The antibody Fv studied here covered a mixed surface on a HypC/HybG/HupF family hydrogenase formation chaperone from Planctomycetota: strands rich in charged residues, a loop with an exposed phenylalanine, and a helical stretch with hydrophobic side chains. Every structure was modelled, and every effect on binding was a computational judgement of that model, not a measurement.

Target sequence: MCLAIPGRVVRWIERESPFCEAEIQFFEVYRKCNMSCVPEAEEGDYVIVHAGVAISKVDTAIAEQLLIEISSSDVWDELHGSEA

Starting antibody: VH: DVQLQESGPSLVKPSQTLSLTCSVTGDSISRDGWSWIRKFPGNRLEYMGYVYVGGITRYNPSLKSRISITRDTSKNQYYLDLNSVTTEDTATYYCANSQLEYWGQGTLVTVSA VL: DIVLTQSPATLSVTPGNSVSLSCRASQSVDEFLHWYQQKSHESPRLLIKYASDRMSGIPSRFSGSGSGTDFTLSINSVETEDFGMYFCQQDEKAPLTFGGGTKLEIK

The predicted pose of the binder on its target:
Amino acid sequence: MCLAIPGRVVRWIERESPFCEAEIQFFEVYRKCNMSCVPEAEEGDYVIVHAGVAISKVDTAIAEQLLIEISSSDVWDELHGSEA
Amino acid sequence: DVQLQESGPSLVKPSQTLSLTCSVTGDSISRDGWSWIRKFPGNRLEYMGYVYVGGITRYNPSLKSRISITRDTSKNQYYLDLNSVTTEDTATYYCANSQLEYWGQGTLVTVSA
Amino acid sequence: DIVLTQSPATLSVTPGNSVSLSCRASQSVDEFLHWYQQKSHESPRLLIKYASDRMSGIPSRFSGSGSGTDFTLSINSVETEDFGMYFCQQDEKAPLTFGGGTKLEIK
């Protein structure tokens, strides 16, 4: 099963195309992700990331609920352990 | 500006629970994740764990059976409980935000009979 | 756990000279390697994120390089305020880990 983990936008690194990039938080780890598909995202927003690219915004309440469900299941451990 | 301050006892006896408080000012703790880190004698740093937005916790596996991190958003505080301490838990304990950018001053906790 | 090995353990330098501090990871951490400074009686201060991205307010004499397993923090023309401990830290894989540190001291 492929499960998309919501990430929290922490800091924009570059907002100008073509290098659109932000620091995204996935639980205790942070990743630089391409933001070209979500140029409207702001710090504190949640995004869905696939293959290093933020593909859509997610409503905060929905994202937080998903994170709770992910953190309470074995699926997160499998995704985290399988490789970034 | 975000400021963090650790408080709690400086001396704890073996087998007891080490309990610390981190008080946060300048930001609401409900909007971020918050970590505990400790520094042993000899300058070894250990990431202990954190409490995330929504109250989710994740712990270093080395401490998982002994550690609890909780928060009280109404007091803008979060807490560390470390059970069944030994002298090997003697360290300076730091609270920090999840990015490890803002740190408290640190508090030395000695575990001694 | 990913082990970060810093070398040398102690580096003695005369102010004005340049130095390089090494951090080697037991497995690739890509660019997810960060550098901290800790002076006596102070908390750690984040200097560099993502191997090479200097934090706001950090003097330009600090620079970072590397990726994968080998990383370097360079301090060009060391100043007296730079003496203290330097730590690398990775967040490529949980649990987050720190290096053993390099003490930078006056020669």

The prefixes H: and L: mark the antibody's heavy and light chains, each numbered sequentially, and residues without a prefix belong to the target. Each design was built on and compared with the template, the best design up to that point.

The first design changed L:Phe32 to Glu and L:Ala94 to Gly. The phenylalanine had rested against Arg31, while the alanine had only grazed Glu28 and His80. With these mutations, predicted affinity held steady, and the template stayed. L:Glu32 added a salt bridge to Arg31, but H:Gln99 lost its backbone hydrogen bond with Tyr30, so gains and losses may have cancelled.

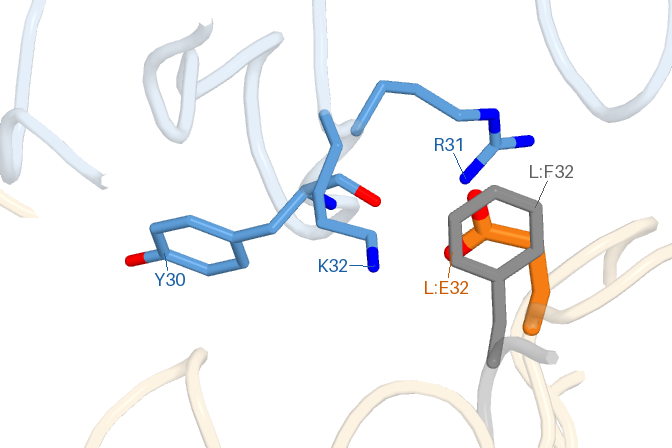
L:Phe32 to Glu beside Tyr30, Arg31 and Lys32, with the old side chain gray, the new one orange and target residues blue. Only one of the repeated predictions is pictured each time, with dashes for its possible hydrogen bonds; the discussion ignores those that don't recur across predictions.

Next came H:Gly54 to Leu and L:Ala94 to Ile, in the loops CDR-H2 and CDR-L3, where the small original residues made little or no contact. The pair made the modelled interaction stronger and became the template. H:Leu54 reached Glu64 and Ile68 on the helix. L:Ile94 lay against Glu28, Trp76 and His80, with backbone hydrogen bonds to His80 and Ser82. Filling unused space probably helped, though neither mutation could be credited alone.

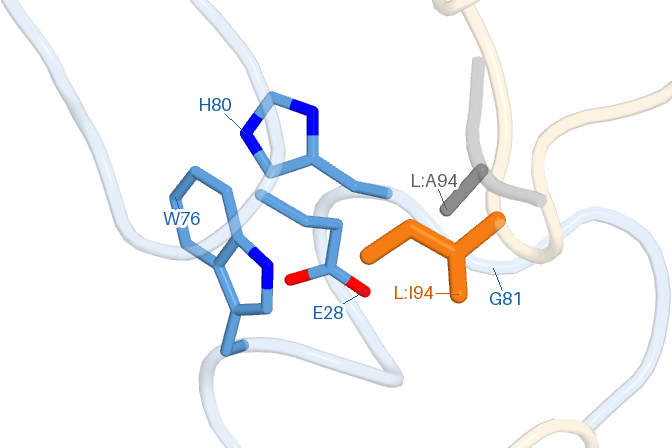
L:Ala94 to Ile among Glu28, Trp76, His80 and Gly81.

In CDR-L3, one design combined L:Lys93 to Tyr, L:Ile94 to Phe and L:Leu96 to Phe. The lysine had touched His80 and Ser82, the isoleucine Glu28, Trp76 and His80, and the leucine Glu28. The predicted effect was far weaker binding, and the design was dropped. No reliable pose emerged, so crowding by the added rings was only a guess.

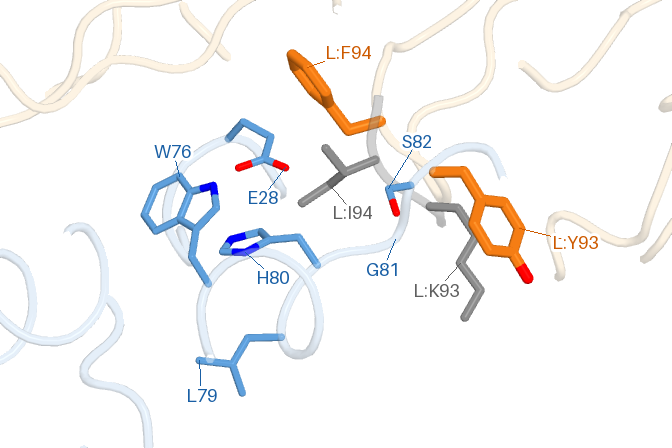
L:Ile94 to Phe and L:Lys93 to Tyr near Glu28, Trp76, His80 and Ser82.

H:Tyr50 to Asn and H:Tyr52 to Arg replaced the CDR-H2 rings around Phe27. H:Tyr50 had also hydrogen-bonded to the Glu28 backbone, and H:Tyr52 had touched Gln25. The mutations were expected to lower affinity sharply and were discarded. The complex could not be modelled with confidence, but polar side chains plausibly made poor partners for the nonpolar ring of Phe27.

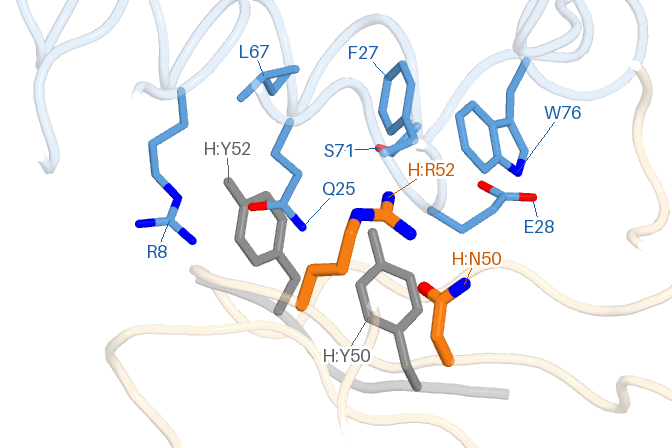
H:Tyr52 to Arg and H:Tyr50 to Asn around Gln25, Phe27 and Glu28.

H:Gln99 to Ala was paired with L:Asp91 to Asn. The glutamine, in CDR-H3, had leaned on Tyr30, and the aspartate had held Arg31 through a salt bridge and a backbone hydrogen bond. Predicted affinity rose, and this became the template. H:Ala99 kept the Tyr30 contact and restored a backbone hydrogen bond there. L:Asn91 gave up the salt bridge but bonded to the backbone of Glu28 and Tyr30. An amide can donate hydrogen bonds to backbone carbonyls, as a carboxylate cannot, which may have contributed.

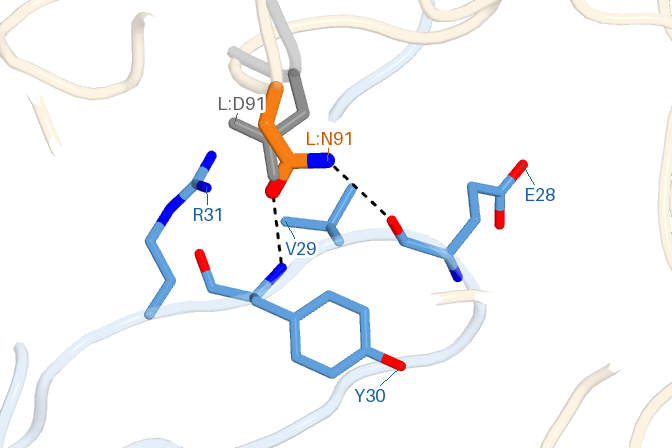
L:Asp91 to Asn beside Glu28, Val29, Tyr30 and Arg31.

The following design changed H:Asp32 to Lys and L:Tyr50 to Lys. The aspartate had paired with Arg8, while the tyrosine had hydrogen-bonded to Glu23 and packed against Lys32. The modelled interaction became much weaker, so the template stood. H:Lys32 found no stable partner. L:Lys50 paired with Glu23 but sat near the positive Arg11, and the salt bridges from L:Lys49 to Glu23 and L:Asp53 to Lys32 disappeared. The added positive charge seemed to upset this network.

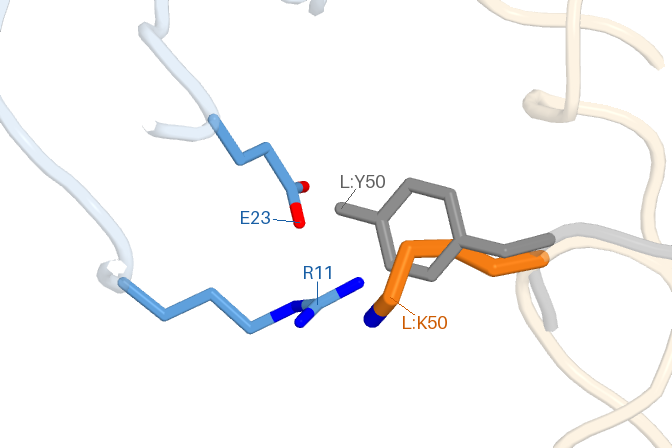
L:Tyr50 to Lys near Arg11 and Glu23, with the old antibody laid onto the new pose.

H:Asp32 to Trp, H:Arg58 to His and L:Ile94 to Glu were tried together. Besides the aspartate's link to Arg8, this involved the arginine's salt bridges to Glu28 and Asp77 and the isoleucine's contacts with Glu28, Asp77, His80 and Gly81. Binding was predicted to be neither stronger nor weaker, and the template was kept. H:Trp32 touched Val10, while H:His58 and L:Glu94 touched Trp76. New packing may have offset the lost salt bridges and the placement of L:Glu94 near the like-charged Glu28.

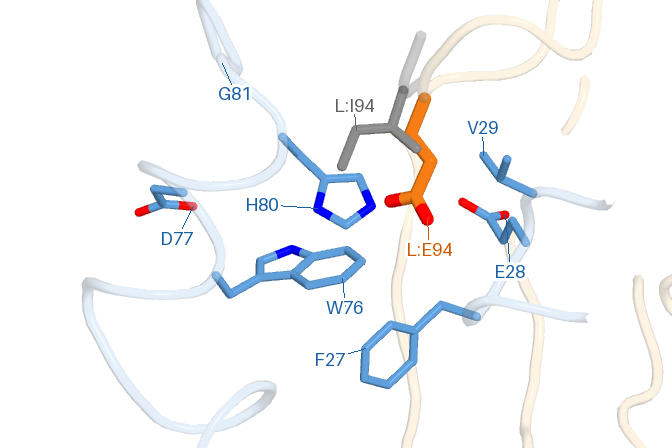
L:Ile94 to Glu near Glu28, Trp76, Asp77 and His80.

Another design carried H:Asp32 to His, H:Ala99 to Arg and L:Ile94 to Leu, at positions that had contacted Arg8, Tyr30, and the Glu28 and His80 region, respectively. It was expected to lower affinity greatly and was set aside. H:His32 scarcely reached Arg8, L:Leu94 kept only Glu28, and H:Arg99 lost the backbone bond with Tyr30. Since the other positions had just tolerated substitution, the long, charged arginine was the likeliest culprit.

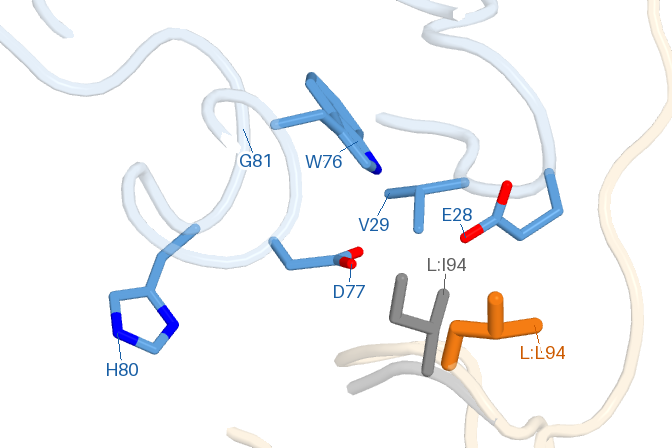
L:Ile94 to Leu near Glu28, Trp76, His80 and Gly81.

H:Arg31 to Asp was then combined with L:Ile94 to Thr. The arginine had made a backbone hydrogen bond with Arg8, and the isoleucine had bridged Glu28 and the His80 loop. Computed affinity stayed about level, and the template did not change. H:Asp31 kept the bond, which needed no particular side chain. L:Thr94 touched only Glu28, suggesting that the isoleucine's wider contacts were dispensable in this template.

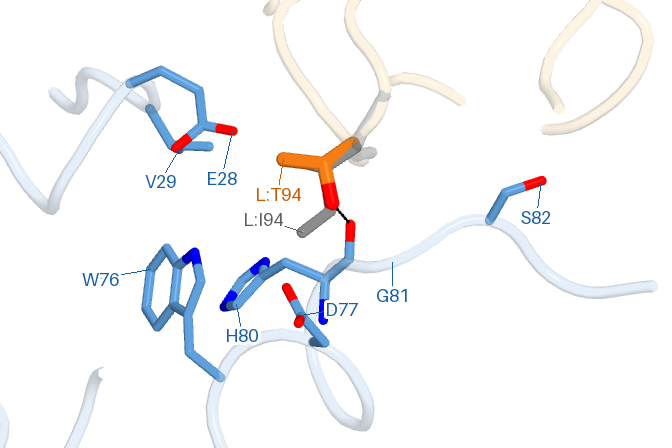
L:Ile94 to Thr near Glu28, Asp77, His80 and Ser82.

The next mutations were H:Tyr50 to Trp, H:Ile56 to Phe and H:Leu100 to Phe. The tyrosine had lain against Phe27 and Glu28, the isoleucine against Leu67 and Ile68, and the leucine had no lasting target contact. Together they strengthened the predicted interaction and gave a new template. H:Trp50 kept its neighbours and hydrogen-bonded to Glu28, H:Phe56 spanned Phe27, Leu67, Ile68 and Ser71, and H:Phe100 still had no stable partner. Fuller hydrophobic packing apparently outweighed the loss of the salt bridge between H:Asp32 and Arg8.

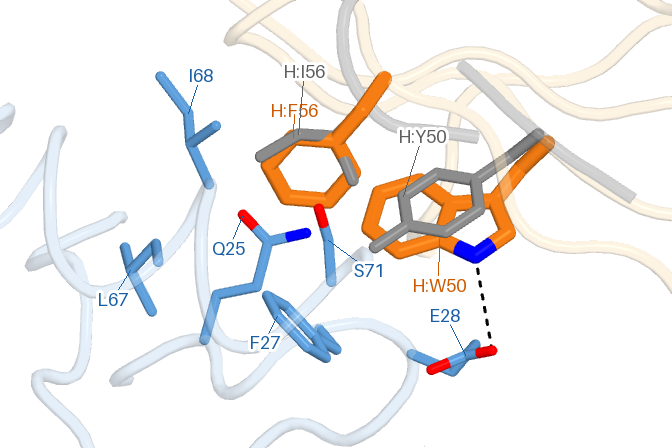
H:Ile56 to Phe and H:Tyr50 to Trp among Phe27, Glu28, Leu67 and Ile68.

H:Arg31 to Asp, H:Phe56 to Ile and L:Phe32 to Glu followed. The old residues had contacted Arg8, the patch between Phe27 and the helix, and Arg31, respectively. The expected effect was weaker binding, and the design was not kept. L:Glu32 again paired with Arg31, but H:Asp31 hardly met Arg8 and H:Ile56 fell short of Phe27. The other mutations had each appeared in neutral designs, which pointed toward the missing ring at H:56.

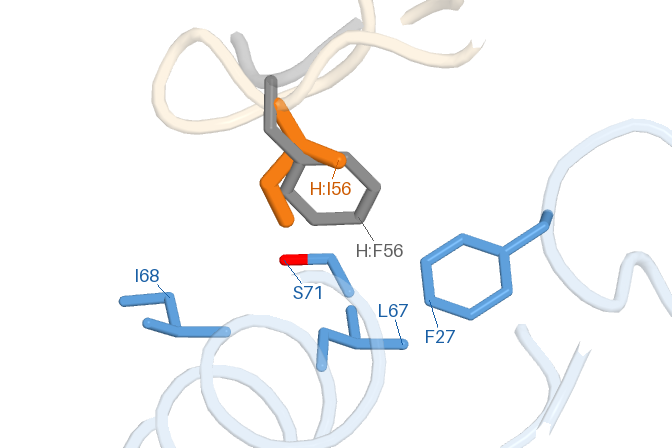
H:Phe56 to Ile beside Phe27, Leu67, Ile68 and Ser71.

A further design made H:Trp50 to Phe, H:Arg58 to Lys and L:Phe32 to Gln. The tryptophan and arginine had both touched Phe27 and Glu28, the arginine also Trp76 and Asp77, and the phenylalanine Arg31. The set was expected to raise affinity and became the template. H:Phe50 kept the packing without a hydrogen bond, and H:Lys58 retained Trp76 and the Asp77 salt bridge. L:Gln32 stayed against Arg31 and bonded to the Tyr30 backbone. That bond may have helped, but with other contacts lost, the gain had no clear explanation.

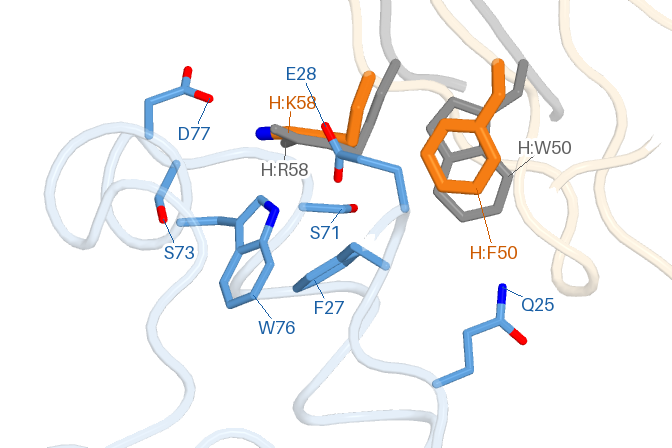
H:Arg58 to Lys and H:Trp50 to Phe near Phe27, Glu28, Trp76 and Asp77.

The light chain then received L:Tyr50 to Arg, L:Glu92 to Tyr and L:Leu96 to Tyr. The tyrosine had contacted Glu23, Tyr30, Arg31 and Lys32, the glutamate had formed a salt bridge with Arg31, and the leucine had touched Glu28. Predicted affinity fell steeply, and the design was dropped. Without a trustworthy pose the cause was uncertain, although a positive charge at L:50 and a ring at L:96 had each accompanied a large loss before.

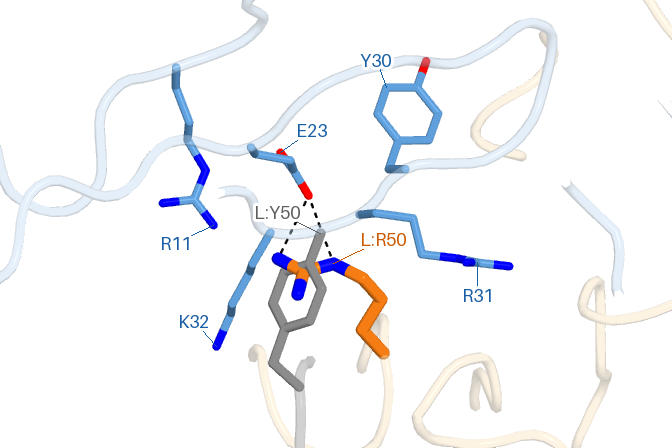
L:Tyr50 to Arg near Arg11, Glu23, Tyr30, Arg31 and Lys32.

In the heavy chain, H:Leu54 to Pro, H:Phe56 to Leu and H:Ser98 to Phe were combined. The leucine had touched Glu64, the phenylalanine Phe27 and the helix, and the serine had hydrogen-bonded to Tyr30. The modelled interaction weakened, leaving the template in place. H:Pro54 touched Ile68 instead, and H:Leu56 missed Phe27. H:Phe98 packed against Val10, Gln25 and Tyr30 but lacked the hydrogen bond. Its added bulk apparently did not repay these losses.

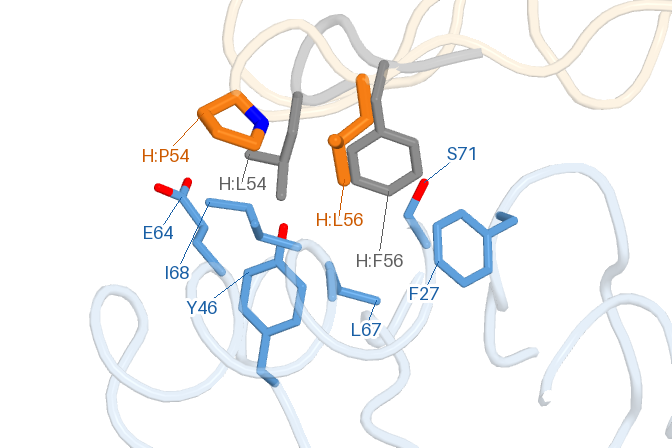
H:Phe56 to Leu and H:Leu54 to Pro near Phe27, Glu64, Leu67 and Ile68.

H:Tyr52 to Met and H:Phe56 to Lys came with L:Lys93 to His. Both rings had contacted Phe27 and Leu67 among other residues, whereas the lysine had only brushed His80. Binding was predicted to get weaker, and the design was discarded. L:His93 reached Ser82, but H:Met52 kept only Phe27 and H:Lys56 only Ile68. Flexible chains probably covered this hydrophobic patch less well than flat rings.

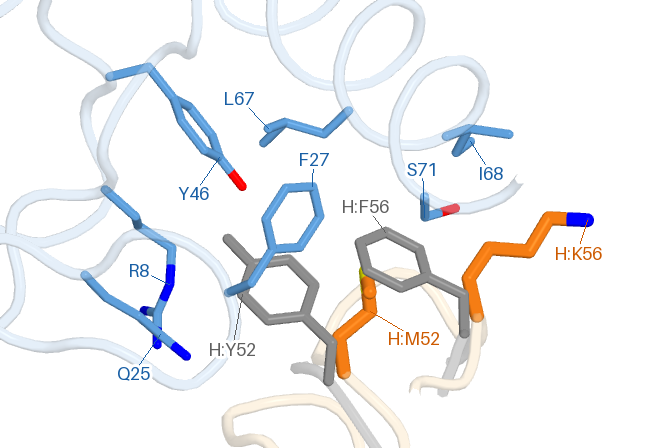
H:Tyr52 to Met and H:Phe56 to Lys near Gln25, Phe27, Leu67 and Ile68.

H:Ser98 to Thr was tried with L:Asn91 to Phe. The serine had hydrogen-bonded to Tyr30, and the asparagine to the backbone of Glu28 and Tyr30. The pair was expected to lower affinity substantially and was not carried forward. H:Thr98 and L:Phe91 both packed against Tyr30, but those hydrogen bonds were gone. Covering polar groups without giving them partners was a plausible cost.

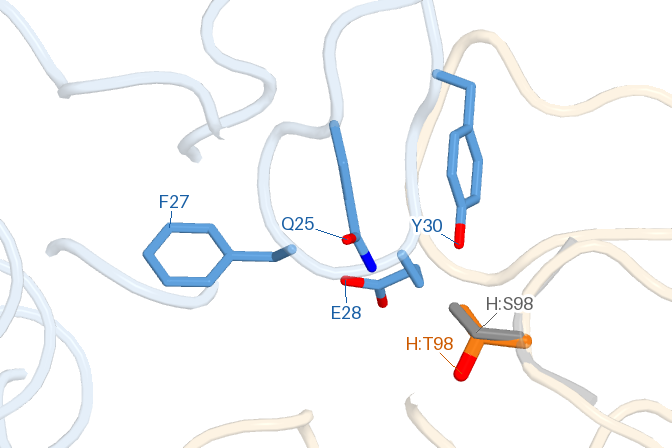
H:Ser98 to Thr near Gln25, Phe27, Glu28 and Tyr30.

H:Phe50 to Ile, H:Ser98 to Thr and L:Leu96 to Phe altered residues that had touched Phe27 and Glu28, Tyr30, and Glu28, respectively. With these, computed affinity fell far, and the template remained. H:Ile50 lost Phe27, H:Thr98 again made no hydrogen bond to Tyr30, and L:Phe96 reached Val29 as well as Glu28. H:Tyr52 also lost Gln25 and Leu67, suggesting a disturbed fit at the centre of the site.

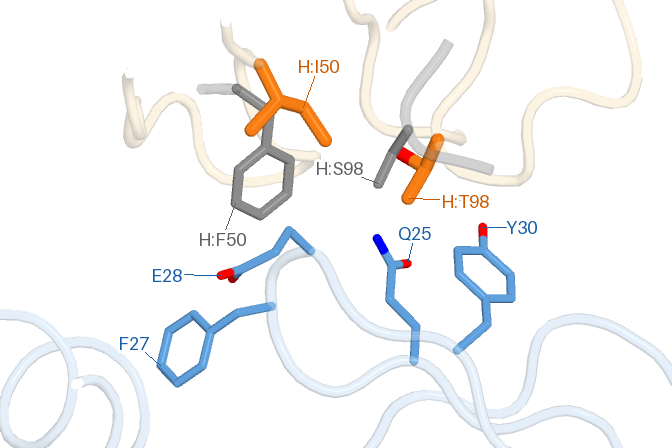
H:Ser98 to Thr and H:Phe50 to Ile near Gln25, Phe27, Glu28 and Tyr30.

The best design overall was the template that introduced H:Phe50, H:Lys58 and L:Gln32, and it inherited H:Leu54, H:Phe56, H:Ala99, H:Phe100, L:Asn91 and L:Ile94. Its interface was modelled confidently, and it was predicted to bind far better than the starting antibody.

Final antibody: VH: DVQLQESGPSLVKPSQTLSLTCSVTGDSISRDGWSWIRKFPGNRLEYMGFVYVLGFTKYNPSLKSRISITRDTSKNQYYLDLNSVTTEDTATYYCANSAFEYWGQGTLVTVSA VL: DIVLTQSPATLSVTPGNSVSLSCRASQSVDEQLHWYQQKSHESPRLLIKYASDRMSGIPSRFSGSGSGTDFTLSINSVETEDFGMYFCQQNEKIPLTFGGGTKLEIK

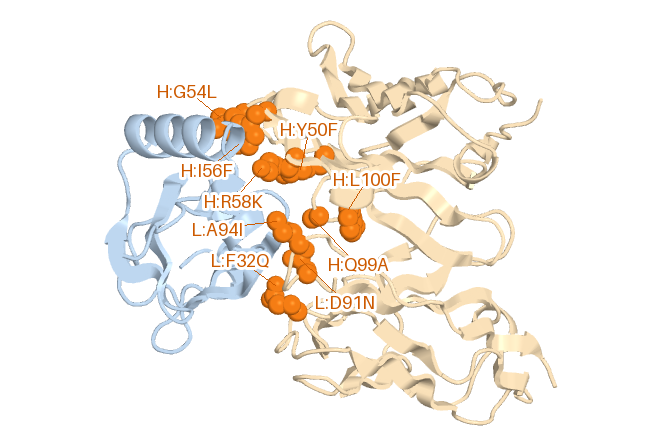
The whole final complex, with the target pale blue, the antibody pale orange and side chains that differ from the start as orange spheres.

For this target, the predictions favored aromatic rings at H:50, H:52 and H:56, gathered around Phe27 and extending to Leu67 and Ile68, with leucine at H:54 against the helix. Along Glu28 to Arg31 they favored compact residues able to hydrogen-bond: serine at H:98, asparagine at L:91 and glutamine at L:32, alongside a small alanine at H:99. L:Tyr50 held the charged patch at Glu23 and Lys32, flanked by salt bridges from L:Lys49 and L:Asp53, while H:Lys58 paired with Asp77 and L:Glu92 with Arg31. H:31, H:32 and L:94 tolerated some variety.

Because mutations always came in groups, the cautions were inferences too. The predictions went against removing the rings around Phe27, placing a positive charge at L:50 or H:99, enlarging H:Ser98, and putting aromatic side chains at L:91 or L:96.